Scientist: The site on SarZ, a bacterial transcriptional regulator, mixes greasy helical surface with charged and amide side chains. How does a minibinder cover the one while satisfying the other?

The target is: MKNNSIDFQKISLYKTAEDSPGYLLLKVSLEWRSMIEDALKQFDLTHPQFIILATAAWLTQGHEKISQIDISRTVGLDPNTTSQILRGLEKKKLIKRTRSLNERSKSPILTTIGLDVLTQALPAVEATDQFFFDRLNESEMAQFMYVFKKLMKYSDK

The starting binder is: GAEAIAREMRETIEAFAERLRRAGPGNVSEKAELLLFLLRDYFRQFALAVERSPDDEETQQSYLRNFRKLAARLAAE

Here is the predicted structure of the unmutated complex.
Amino acid sequence: MKNNSIDFQKISLYKTAEDSPGYLLLKVSLEWRSMIEDALKQFDLTHPQFIILATAAWLTQGHEKISQIDISRTVGLDPNTTSQILRGLEKKKLIKRTRSLNERSKSPILTTIGLDVLTQALPAVEATDQFFFDRLNESEMAQFMYVFKKLMKYSDK
Amino acid sequence: GAEAIAREMRETIEAFAERLRRAGPGNVSEKAELLLFLLRDYFRQFALAVERSPDDEETQQSYLRNFRKLAARLAAE
């Protein structure tokens, strides 16, 4: 006799997992992420590497030096994880990092190769977004954006 | 040059589109559809890059290399 089985119908609000908004959110994001990673394979980039490369390019487009801490804060990853990803990008020669004697944090900047890779990878990622979200019509997409922004509790700071 | 690269891209895309069409809609994976969509978008991006810098052969070859990698992945599907 099995005594440690769970009867989900007795303890769950949902008949199936697909009735749960949280489960659907997870499954949709995993499918989306899988497609993004497929789009990035020809560039030899993981999705986190792409995000950090793009963020570094974005933050330096005003010709200002930025720190690894600025990147970490912008992407919402801890500094150690950000540093590990930047080290991987440096090994791939997509960035270089410098530090003067007076700086506490290294300053990453894209190499010429990194700029070329990003120039081609960014449109590929955006095209994959279009491919994924073309499942939604214009009205559904507007509603999606509205409700997702609501869930994110944005501030204008 | 740019014309030869464009011809290769067009012919490659047309060949894959025909192969997927012959297979039929129920026999084509979503990954194969995504990869073909990306090949088409990549050709469009190449054309824009040529328009911006017609004599930049290094950039054109970079697009061709990455296009070929993507095409090889679709061929394996």
């Amino acid at each position: 006799m099995k005594n440690n089985s769970i009867d989900f119908q007795k303890i769950s609000l949902y008949k199936t997992a697909e009735d749960s908004p949280g489960y659907l959110l997870l499954k949709v994001s995993l499918e989306w992420r899988s497609m993004i990673e497929d789009a990035l394979k020809q560039f030899d980039l993981t999705h986190p590497q792409f995000i950090i490369l793009a963020t570094a390019a974005w933050l330096t487009q005003g010709h200002e030096k930025i720190s690894q801490i600025d990147i970490s804060r912008t992407v919402g990853l801890d500094p150690n994880t950000t540093s590990q990803i930047l080290r991987g990008l440096e090994k791939k020669k997509l960035i270089k990092r410098t530090r003067s004697l007076n700086e506490r944090s290294k300053s990453p900047i894209l190499t010429t190769i990194g700029l070329d890779v990003l120039t081609q990878a960014l449109p590929a990622v955006e095209a994959t977004d279009q491919f994924f979200f073309d499942r939604l019509n214009e009205s559904e997409m507007a509603q999606f954006m509205y409700v997702f922004k609501k869930l994110m509790k944005y501030s204008d700071k | 040059g740019a014309e030869a690269i464009a011809r290769e891209m067009r012919e490659t895309i047309e060949a894959f589109a025909e192969r997927l069409r012959r297979a039929g809609p129920g026999n084509v994976s979503e990954k194969a559809e995504l990869l073909l969509f990306l090949l088409r978008d990549y050709f469009r991006q190449f054309a824009l890059a040529v328009e911006r810098s017609p004599d930049d052969e290094e950039t054109q070859q970079s697009y061709l290399r990455n296009f070929r990698k993507l095409a090889a992945r679709l061929a394996a599907e």

Colleague: It lays its second and third helices against the site. Every structure and binding effect here is computed, and none is measured.

Scientist: Take the binder mutant Glu30→Trp + Leu70→Asn + Arg73→Asp. Glu30 pairs with target Arg135, Leu70 grazes target Gln42, and Arg73 pairs with target Asp38. Which way does affinity move?

Colleague: Sharply downward, by prediction, with no reliable binding pose. Asp73 may repel target Asp38, though any of the three edits could contribute.

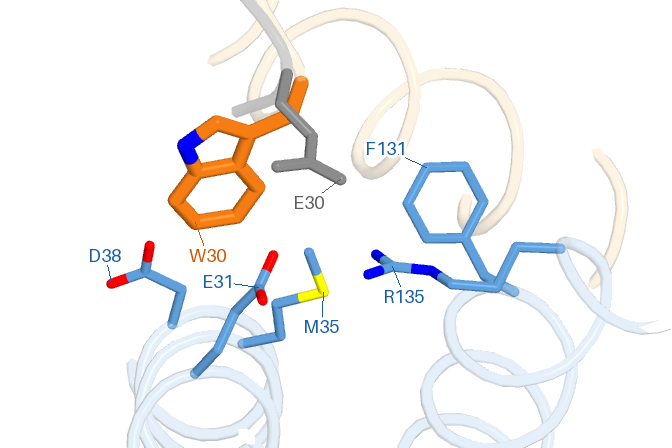
Glu30→Trp near target Met35, Phe131 and Arg135, with the old side chain gray, the new orange and the target blue. Here and below, any dashes link polar atoms that lie close in one sampled model; the text follows the consensus of the predictions, so the two can differ.

Scientist: Ser62 hydrogen-bonds to target Asp116 and Gln120, Tyr63 rests on that glutamine, and Asn66 bonds to it too. How's binding affected by Ser62→Asp + Tyr63→Phe + Asn66→Ser?

Colleague: Negatively, in the prediction, and the docking becomes uncertain. Asp62 would face another acid, and the shorter Ser66 may not reach its partner.

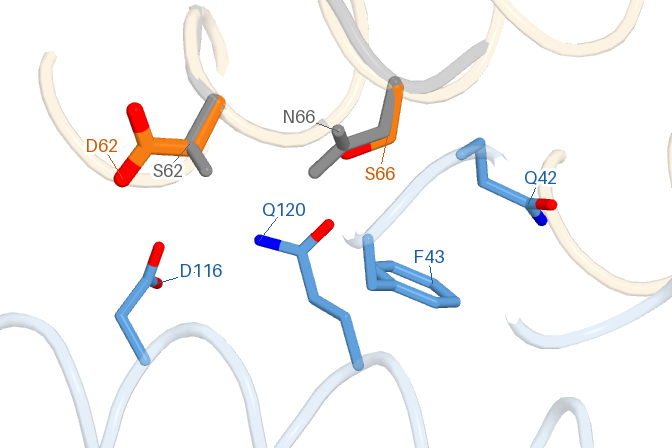
Ser62→Asp + Asn66→Ser, laid onto the earlier pose, near target Asp116 and Gln120.

Scientist: Phe37 covers target Ala127 and Phe131, Gln45 touches target Pro123, and Arg73 reaches target Asp38. How does Phe37→Glu + Gln45→Met + Arg73→Met compare with the starting design?

Colleague: It is predicted to bind far worse, without a dependable pose. Burying a charge on that nonpolar patch is one plausible cause.

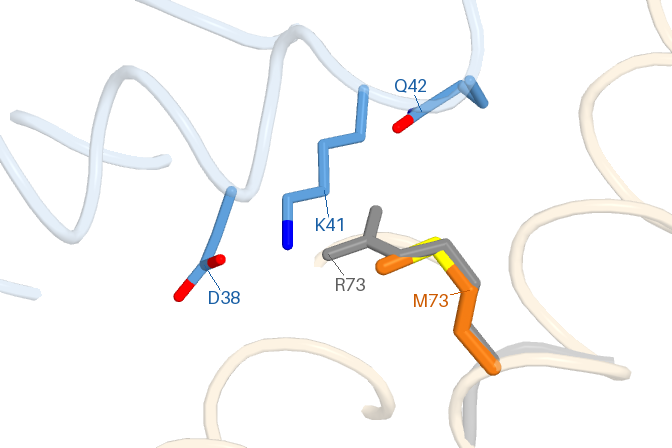
Arg73→Met, laid onto the earlier pose, near target Asp38, Lys41 and Gln42.

Scientist: Glu33 lies on target Phe131. Arg73, besides its salt bridge, bonds to target Gln42 and sits near target Lys41. Where does Glu33→Arg + Arg73→Gln take affinity?

Colleague: Upward, as modelled, making this the current lead. Arg33 still lies on the ring, Gln73 keeps only packing against target Lys41, and binder Leu70 settles onto target Gln42. Relieving repulsion from that lysine may outweigh the lost bonds, but the two edits share the credit.

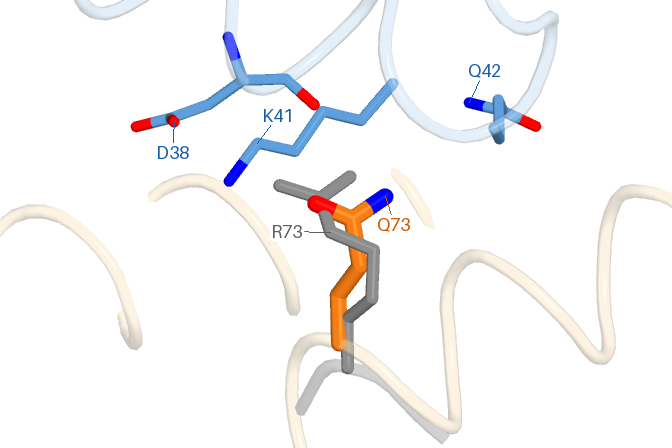
Arg73→Gln near target Asp38, Lys41 and Gln42.

Scientist: What does Asp41→Leu + Ser62→Tyr + Leu70→Asn do to binding? The old residues meet target Ala127, the Asp116 and Gln120 pair, and Gln42, respectively.

Colleague: Predicted binding suffers badly, and no convincing complex forms. Tyrosine may be too large for the serine's place, though it isn't tested alone.

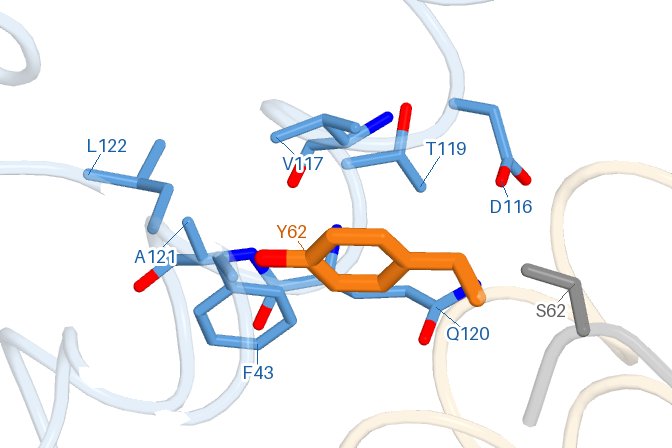
Ser62→Tyr, laid onto the earlier pose, near target Asp116, Thr119 and Gln120.

Scientist: Leu38 sits against target Ala39 and Ala127, and Leu70 against target Gln42. How does Leu38→Gln + Leu70→His measure up to the current lead?

Colleague: Its expected binding is much weaker, and its placement is unresolved. Alanine methyl groups offer an amide no hydrogen bonds, which may count against Gln38.

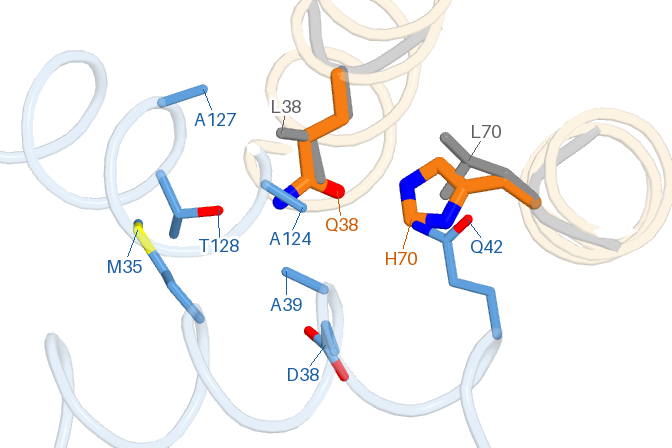
Leu38→Gln + Leu70→His, laid onto the earlier pose, near target Ala39, Gln42 and Ala127.

Scientist: Tyr42 packs against target Gln120 and hydrogen-bonds to it. Which direction does affinity go with Tyr42→Phe?

Colleague: Up, in the model, so this becomes the current lead. The ring loses the bond but keeps the packing, and now also meets target Phe43. Dropping the hydroxyl probably lets the two aromatic rings sit together more comfortably.

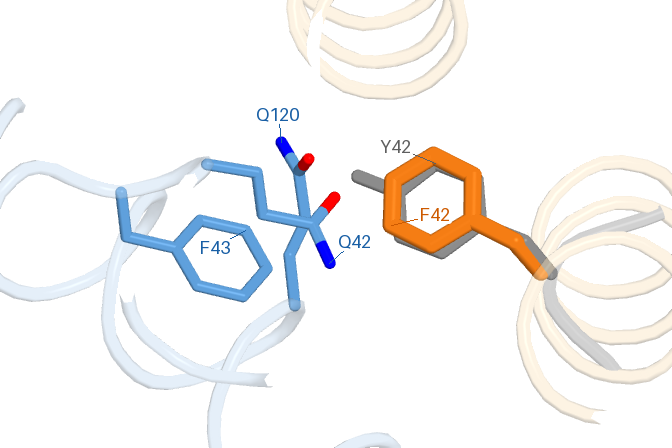
Tyr42→Phe near target Gln42, Phe43 and Gln120.

Scientist: Gln45 leans on target Pro123, and Tyr63 on target Gln120. How does binding respond to Gln45→Tyr + Tyr63→His?

Colleague: Very negatively, by prediction. Both new residues keep those partners, but binder Phe42 loses target Phe43. The edits may shift the helices enough to separate the rings.

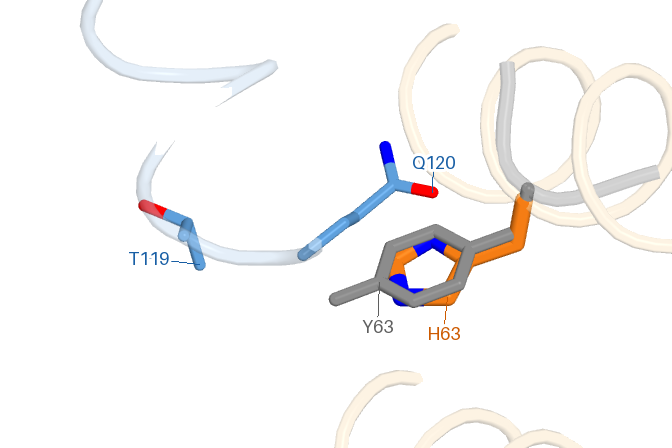
Tyr63→His near target Thr119 and Gln120.

Scientist: Asn66 touches target Phe43 and hydrogen-bonds to target Gln120. How does Asn66→Leu compare with the current lead?

Colleague: It is computed to bind far worse, with no trustworthy pose. Leucine is similar in size but has no hydrogen-bonding side chain, so the amide probably matters here.

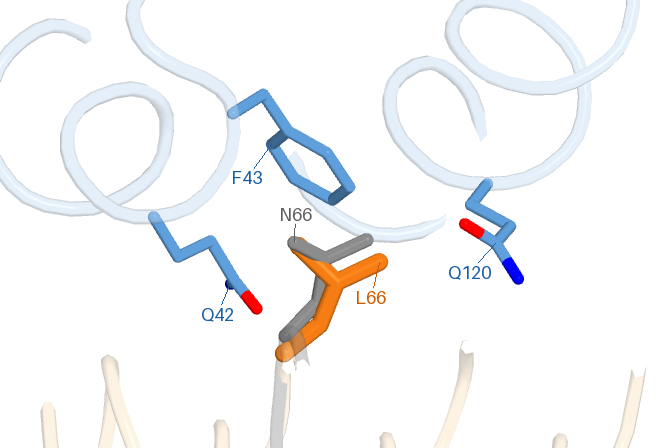
Asn66→Leu near target Gln42, Phe43 and Gln120.

Scientist: The binder's Ala15, Leu39 and Phe43 have no lasting target contacts. Which way does affinity move with Ala15→Arg + Leu39→Ala + Phe43→Leu?

Colleague: Upward, according to the prediction, and all three carry forward into the current lead. None gains a steady contact, and binder Phe42 slips off target Gln120. The contacts don't explain the gain; a change in the binder's own packing is possible.

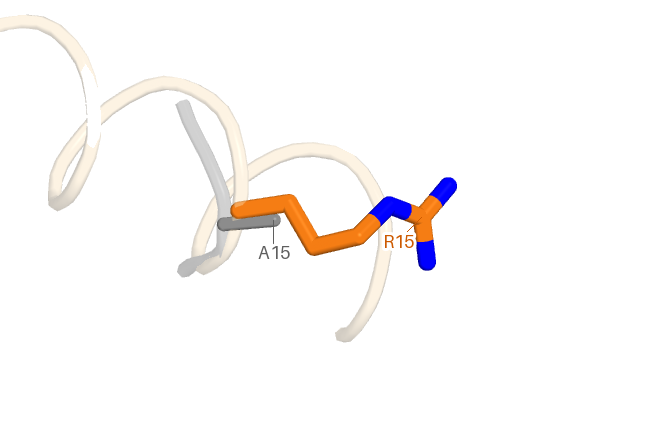
Ala15→Arg, with no target residue close enough to draw.

Scientist: Phe42, Tyr63 and Leu70 rest on target Phe43, Gln120 and Gln42, respectively. How's binding affected by Phe42→Tyr + Tyr63→Glu + Leu70→Pro?

Colleague: The predicted effect is strongly negative, leaving no credible pose. Proline may disrupt the third helix, and restoring the hydroxyl undoes an earlier gain.

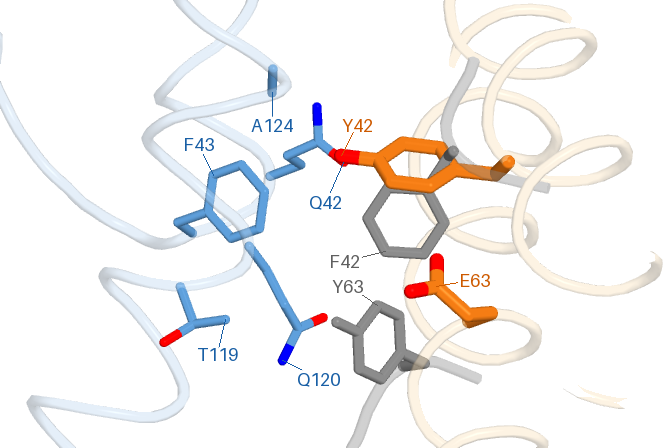
Phe42→Tyr + Tyr63→Glu near target Phe43, Thr119 and Gln120.

Scientist: Leu34 nestles among target Met35, Thr128 and Phe131, while Asp41 meets target Ala127 and Leu70 meets target Gln42. How does Leu34→Tyr + Asp41→Leu + Leu70→Tyr compare?

Colleague: It is expected to bind far worse than the current lead, and it finds no firm placement. Tyr34 might bury an unpaired hydroxyl, but the three effects can't be separated.

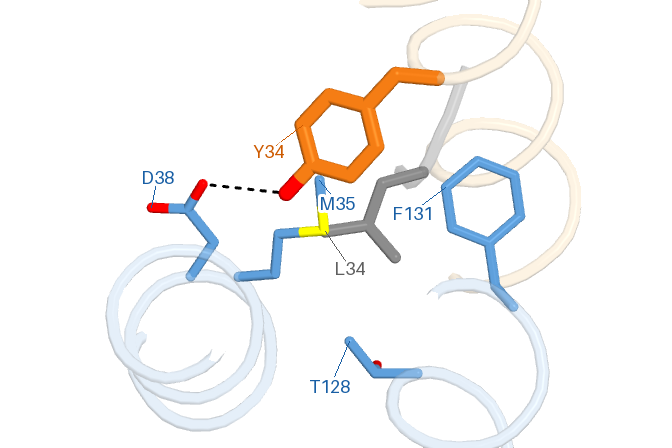
Leu34→Tyr near target Met35, Thr128 and Phe131.

Scientist: Glu30 lies along target Met35 and Phe131 and pairs with target Arg135. Where does affinity go with Glu30→Gly?

Colleague: Downward, as computed. Glycine holds none of those contacts. Lost packing and charge pairing are the likely costs, and glycine also tends to loosen helices.

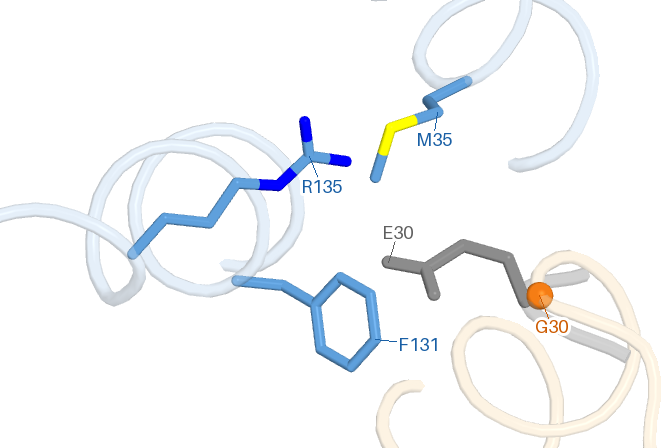
Glu30→Gly near target Met35, Phe131 and Arg135.

Scientist: Phe37 spans target Ala127 and Phe131, and Gln73 touches target Lys41. What is the effect of Phe37→Val + Gln73→Lys on binding?

Colleague: A large predicted loss. Val37 reaches only target Phe131. Lys73 bonds to the backbone of target Asp38, but binder Lys31 loses its salt bridge to that residue. Thinner packing and crowded positive charges could both contribute.

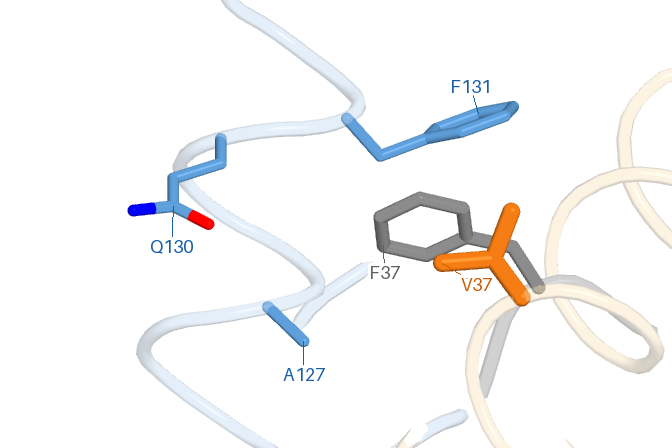
Phe37→Val near target Ala127, Gln130 and Phe131.

Scientist: Gln45 rests on target Pro123. How does Gln45→Phe alone compare with the current lead?

Colleague: It binds worse in the model. The ring touches the same proline and finds no new partner, so the contacts give no clear reason.

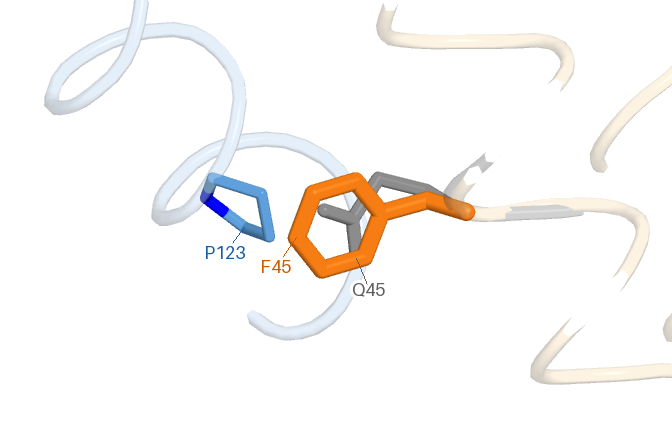
Gln45→Phe near target Pro123.

Scientist: Glu30 pairs with target Arg135, Arg33 lies on target Phe131, and Tyr63 on target Gln120. Which way does Glu30→Leu + Arg33→Gln + Tyr63→Ala send affinity?

Colleague: Steeply down, by prediction. Leu30 and Gln33 preserve the packing, but the salt bridge disappears and Ala63 hardly reaches target Gln120. Either loss could matter.

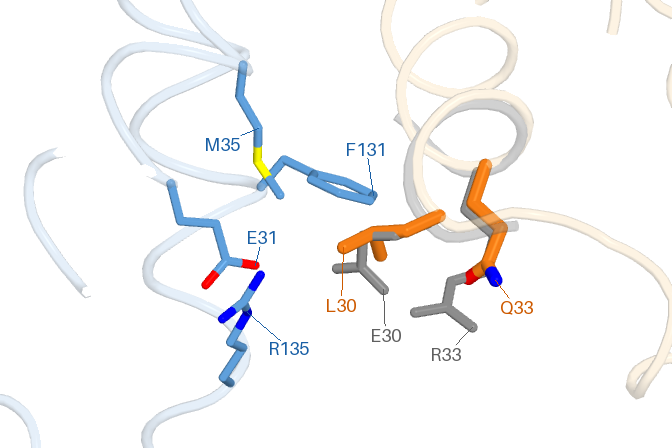
Glu30→Leu + Arg33→Gln near target Met35, Phe131 and Arg135.

Scientist: Back to Leu34, among target Met35, Thr128 and Phe131. How's binding affected by Leu34→Phe?

Colleague: It isn't, really, in the prediction, so the current lead keeps leucine. Phe34 meets the same partners, while binder Lys31 and Leu38 lose a little packing. The pocket seems to accept a larger hydrophobe without rewarding it.

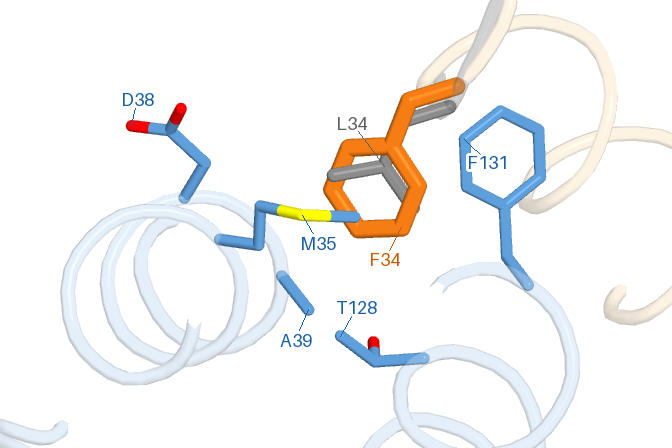
Leu34→Phe near target Met35, Thr128 and Phe131.

Scientist: Asp41 sits against target Ala127. How does Asp41→Thr compare with the current lead?

Colleague: Its predicted binding is weaker. Thr41 still touches that alanine, but binder Leu38 shifts from it to target Ala124. That rearrangement may be the cost, though the contacts don't establish why aspartate does better.

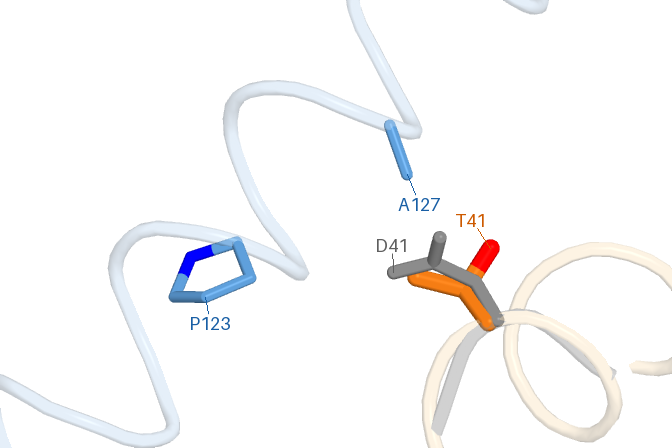
Asp41→Thr near target Pro123 and Ala127.

Scientist: Which design comes out best overall?

Colleague: The one carrying Ala15→Arg + Glu33→Arg + Leu39→Ala + Tyr42→Phe + Phe43→Leu + Arg73→Gln. It is predicted to bind far better than the start, with a confidently modelled interface.

Its sequence is: GAEAIAREMRETIERFAERLRRAGPGNVSEKARLLLFLARDFLRQFALAVERSPDDEETQQSYLRNFRKLAAQLAAE

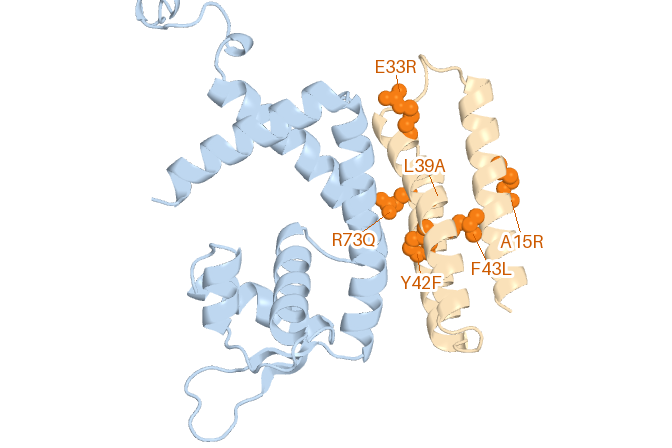
The final complex, with the target pale blue, the binder pale orange and side chains changed from the start as orange spheres.

Scientist: So what does this target want from a binder?

Colleague: The predictions favor a hydrophobic stripe on the second helix: leucine or phenylalanine at 34, Phe37 over target Ala127 and Phe131, Leu38 against the target's alanines, and Phe42 against target Phe43. Around it they favor Glu30 paired with target Arg135, Lys31 with target Asp38, and Asp41 and Gln45 left as they are.

On the third helix, they favor small polar Ser62 and Asn66 bonding to target Gln120, with Tyr63 alongside, Leu70 on target Gln42 and neutral Gln73 beside target Lys41. Preferences at 37, 38, 62, 63, 70 and 73 rest on combined edits, so they are less certain. The predictions argue against stripping the side chain at 30, putting a ring at 45, adding a hydroxyl to the ring at 42, or trading the amide at 66 for a hydrophobe.